User: The target is small ribosomal subunit protein uS9: MANTQYAGTGRRKVSVARVRLTPGSGKITINNRSFEEYIPAANLRAVVIQPFAVTSTDGTYDVNVNVVGGGFAGQAGATRHGIARALLQVDPDFRPALKSAGLLTRDSRMVERKKPGLKKARRASQFSKR

The starting nanobody, numbered sequentially like the target, is: EVQLVESGGGVVQPGGSLRLSCAASGFTFSYYQMYWYRQAAGIERELIATIGTGGYAKYADSVKGRFTISRDNSENTMYLQMNSLRAEDTGLYYCVKRRELSGPGTPENLVWGQGTLVTVSS

Model: Every structure, gain and loss described here is a computational estimate, not a measurement.

User: What do R98Q and G103S do together?

Model: In CDR3, R98 forms a salt bridge with target D58, and G103 makes a backbone-to-backbone hydrogen bond with target G26. With both mutated, computed binding goes down, so the start remains the incumbent. No reliable pose emerges. Losing the charge pair or glycine's flexibility could each be responsible.

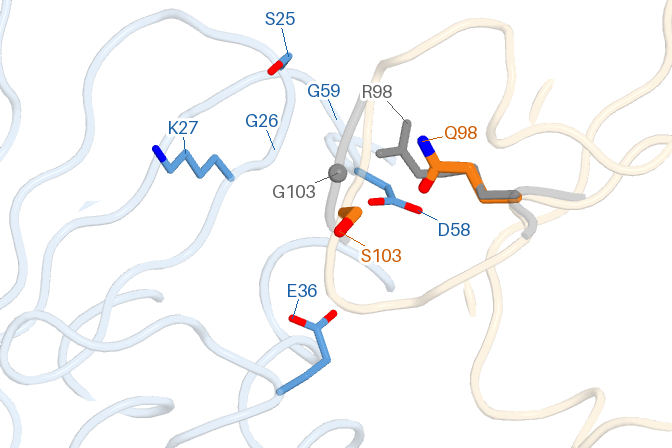
R98Q and G103S are overlaid on the incumbent's pose near target G26 and D58, with old side chains gray, new ones orange and target residues blue. Only one of the repeated predictions is pictured each time, with dashes for its possible hydrogen bonds; the description keeps to bonds found in a majority of the models.

User: What if R98Q comes with Q33Y?

Model: Q33 in CDR1 rests against target S56 and D58 and hydrogen-bonds to the backbone of D58, the partner of binder R98. This variant ranks worse, and its placement is uncertain. Both mutations may disturb the hold on D58.

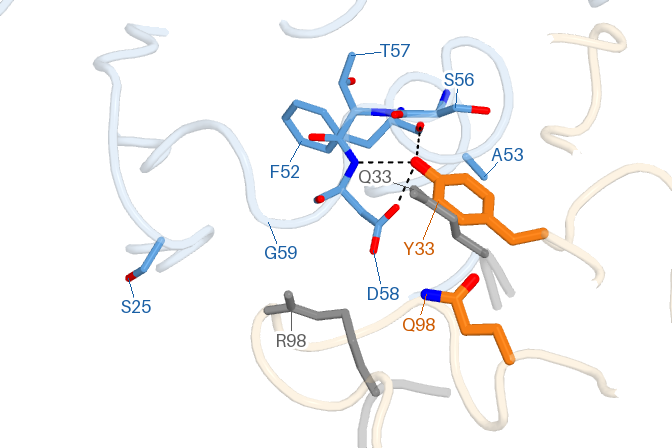
Q33Y and R98Q appear near target S56, T57 and D58.

User: How about T53L with Y56H, in CDR2?

Model: T53 touches target A53, backbone bonded to backbone, while Y56 lies against target T55 and bonds through its backbone to target S56. Predicted affinity falls, with no dependable pose. Leucine may crowd a close backbone contact, or histidine may cover less surface than tyrosine.

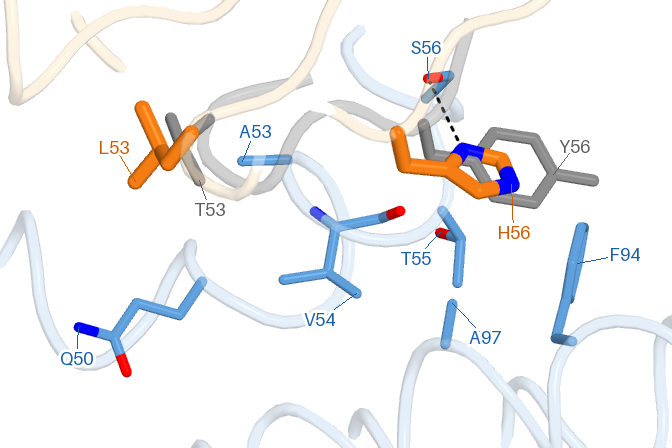
T53L and Y56H are shown with target A53, T55 and S56.

User: And G52Y alone?

Model: The backbone of G52, in CDR2, hydrogen-bonds to target S56. Tyrosine here ranks worse than the incumbent. Its contacts are unresolved, but a large ring probably lacks room where the loop approaches so closely.

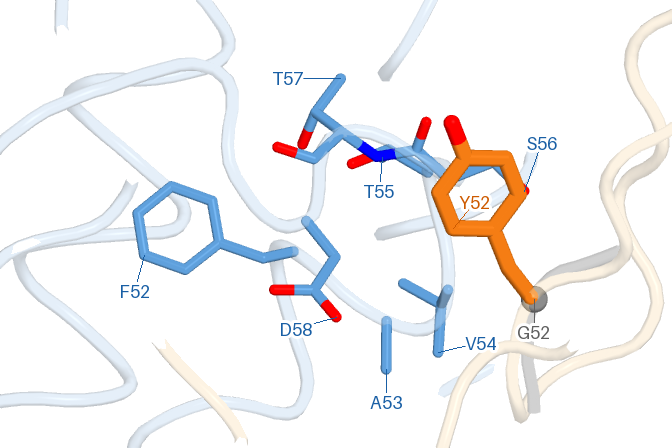
G52Y is overlaid on the incumbent's pose near target A53, T55 and S56.

User: What does S102F do?

Model: S102 in CDR3 sits against target I28 and F35. Computed binding goes down, and the variant cannot be placed reliably. Those hydrophobic neighbours might seem to invite phenylalanine, but the space may admit only a small residue.

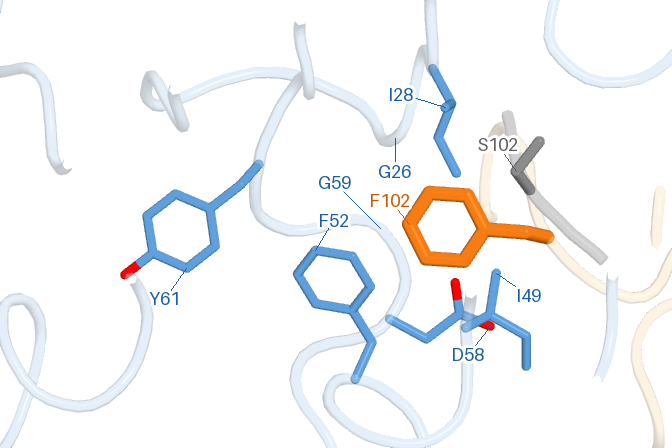
S102F is shown with target I28, I49 and F52.

User: What about Y31L with G105I?

Model: Y31 in CDR1 touches target A46, while G105 in CDR3 has no consistent contact. Predicted affinity rises, and this variant becomes the incumbent. L31 makes no lasting contact, but I105 now lies against target G59. That added nonpolar surface plausibly helps, though neither mutation is tested alone.

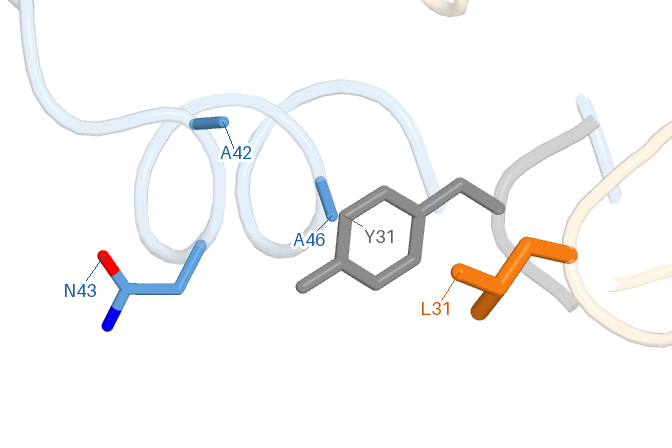
Y31L is shown near target A42, N43 and A46.

User: How does I51T fare on that background?

Model: I51 in CDR2 only grazes target S56. The variant ranks better, so T51 is carried forward. Threonine also just brushes S56, and the differences lie elsewhere: binder L31 reaches target Q50, binder S102 gains a hydrogen bond to the target's I28 backbone, and binder Q33 loses one to the S56 backbone. The effect may be indirect, through how the loops settle.

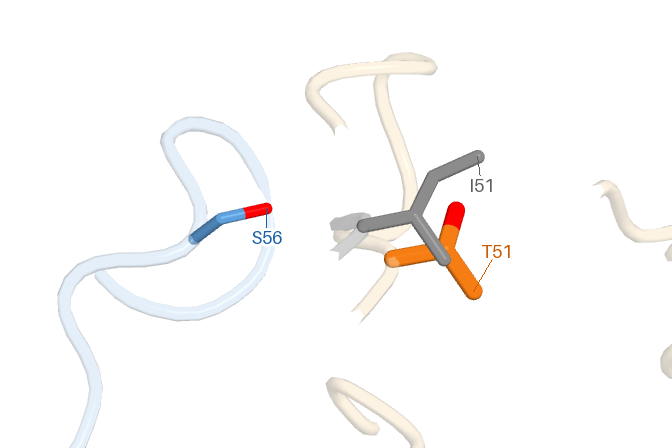
I51T is shown beside target S56.

User: What happens with Q33R plus S102F?

Model: In the incumbent, Q33 touches target S56 and D58 and hydrogen-bonds to the T57 and D58 backbone. S102 bonds to the target backbone at G26 and I28, touching I28 and F35. Computed binding goes down sharply, leaving no trustworthy pose. Both larger side chains could disrupt closely fitted hydrogen bonds.

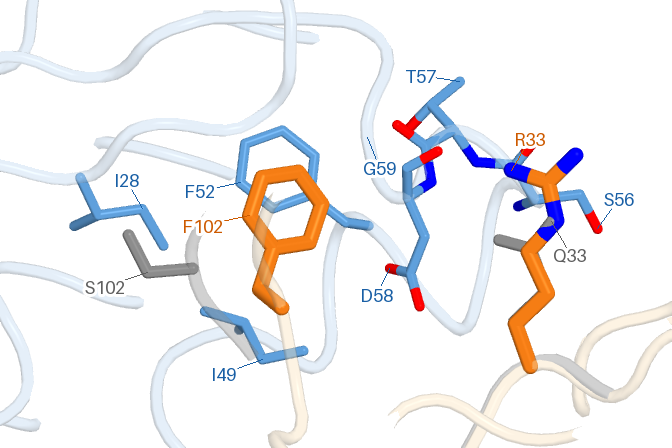
Q33R and S102F are overlaid on the incumbent's pose near target I28, S56, T57 and D58.

User: And T50S?

Model: T50 in CDR2 has no stable contact with the target. Trimming it to serine ranks far worse. No clear pose results, and the contacts do not explain the loss. The missing methyl group may support the nanobody's own structure.

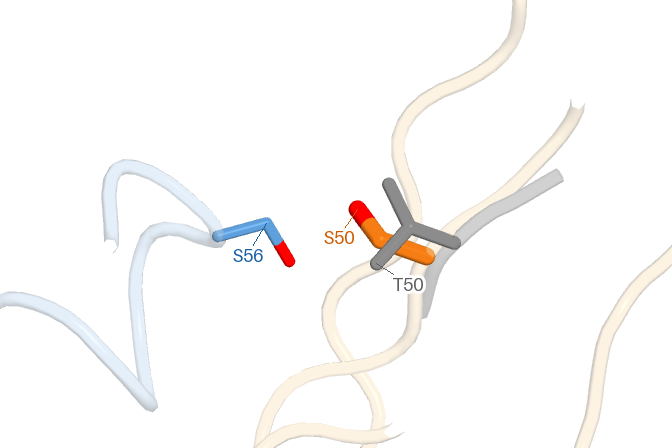
T50S is shown with target S56.

User: What comes of L31F with L101N?

Model: L31 touches target A46 and Q50, and L101 in CDR3 lies along target R45, A46 and I49. Predicted affinity rises greatly, making this the incumbent. F31 covers target A46, V47 and Q50, while N101 meets target E36. Binder Y35 gains a hydrogen bond to target D58, and binder R98 touches target I49 and re-forms its D58 salt bridge. Binder E100 also no longer sits near the like-charged target E36. Better helix coverage and less repulsion could both contribute, but the credit cannot be divided between the mutations.

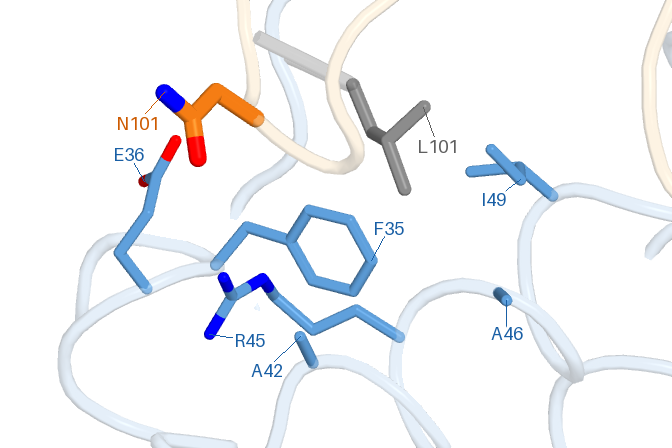
L101N is shown among target E36, R45, A46 and I49.

User: What about Y35E and Y56V?

Model: Y35 in CDR1 hydrogen-bonds to target D58. Y56 now spreads over target T55, F94 and A97, with hydrogen bonds to target S56 and the D93 backbone. The pair ranks far worse and has no reliable pose. Glutamate probably repels D58, and valine is likely too short to replace the ring.

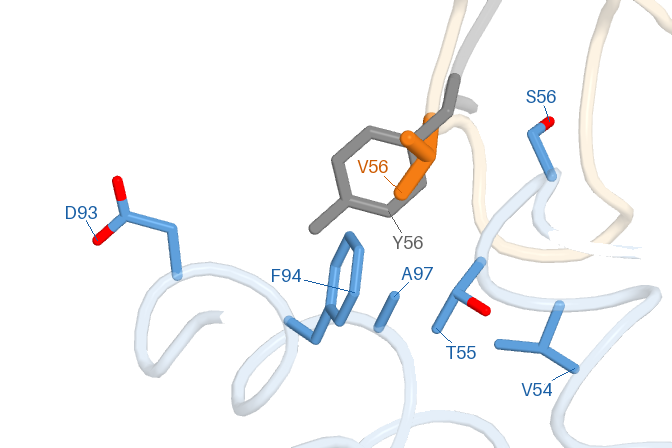
Y56V is shown near target T55, D93, F94 and A97.

User: And Y35L with K58E?

Model: Y35 bonds to target D58, while K58 in CDR2 touches target S56 and hydrogen-bonds to its backbone. Predicted affinity falls steeply. The new contacts are uncertain, but neither leucine nor charged glutamate can donate those side-chain hydrogen bonds, which may explain the loss.

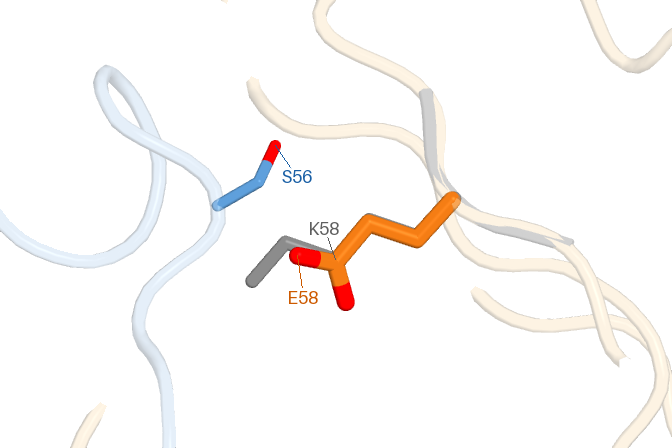
K58E is overlaid on the incumbent's pose beside target S56.

User: What does N101D change?

Model: N101 rests against target E36. With aspartate, computed binding goes down, so asparagine stays. D101 forms a salt bridge with target R45 and touches target F35 and I49. Binder Y32 also reaches I49, and binder S102 gains a hydrogen bond to E36. However, binder E100 loses its backbone bond to R45 and comes near the negative E36, while binder Q33 and R98 lose contact with target A53 and I49, respectively. The new salt bridge apparently does not repay these costs.

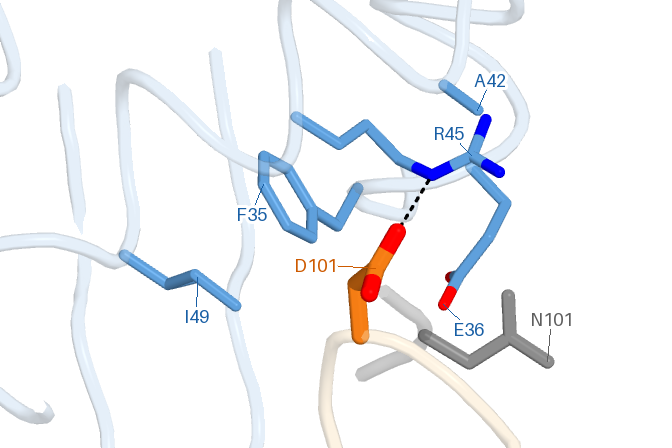
N101D is shown with target F35, E36, R45 and I49.

User: How does S102F alone fare in this incumbent?

Model: Here S102 touches target F35, hydrogen-bonds to the target's I28 backbone, and bonds through its own backbone to target E36. The variant ranks far worse, without a credible pose. Phenylalanine removes the hydroxyl and adds bulk, and either could explain why every variant carrying it loses ground.

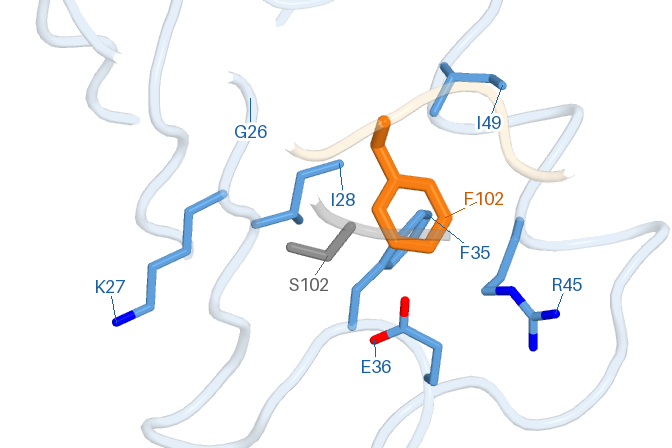
S102F is overlaid on the incumbent's pose near target I28, F35 and E36.

User: What about T53G with E100D?

Model: T53 pairs its backbone with that of target A53. E100 in CDR3 touches target A46 and bonds through its backbone to target R45. Predicted affinity falls a long way, and the pose is unresolved. Backbone bonds still depend on side chains: glycine may loosen CDR2, and the shorter aspartate may reshape CDR3.

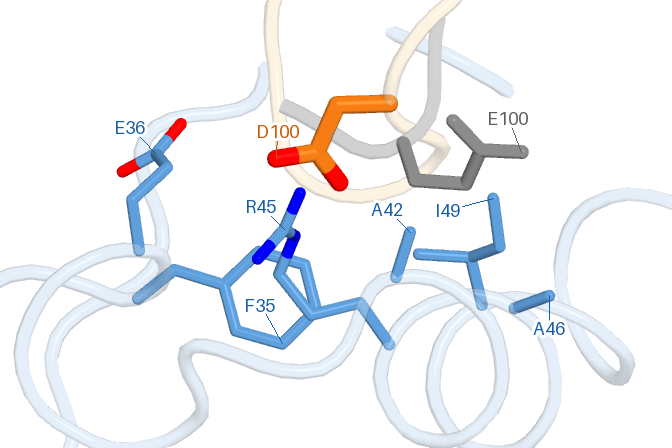
E100D is overlaid on the incumbent's pose near target E36, R45 and A46.

User: Which design ranks best overall?

Model: The incumbent carrying Y31F, I51T, L101N and G105I ranks far better than the start, and its interface is predicted with confidence: EVQLVESGGGVVQPGGSLRLSCAASGFTFSFYQMYWYRQAAGIERELIATTGTGGYAKYADSVKGRFTISRDNSENTMYLQMNSLRAEDTGLYYCVKRRENSGPITPENLVWGQGTLVTVSS

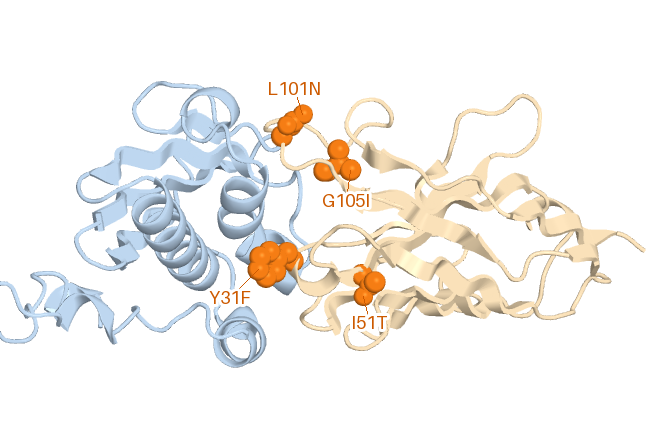
The final complex shows the target in pale blue and the binder in pale orange, with side chains that differ from the start as orange spheres.

User: What does this target want from a binder?

Model: The predictions favor hydrogen-bond donors and a positive charge around target D58, supplied by binder Q33, Y35 and R98. Along target A53 to S56, they favor a close-fitting CDR2, with tiny G52, compact T53, aromatic Y56 and the donor K58. Beside target I28 and F35, they favor a small polar residue, binder S102.

The best design also has aromatic F31 on the target's A46 to Q50 helix, neutral N101 beside target E36, and nonpolar I105 against target D58, though each arrives with another mutation. Threonine is preferred at binder positions 50 and 51 despite little direct contact.

The predictions argue against bulk at binder positions 52 and 102 and aspartate at 101. Less directly, the paired mutations warn against acidic residues at binder positions 35 and 58, and against giving up the ring at 56 or the charge at 98.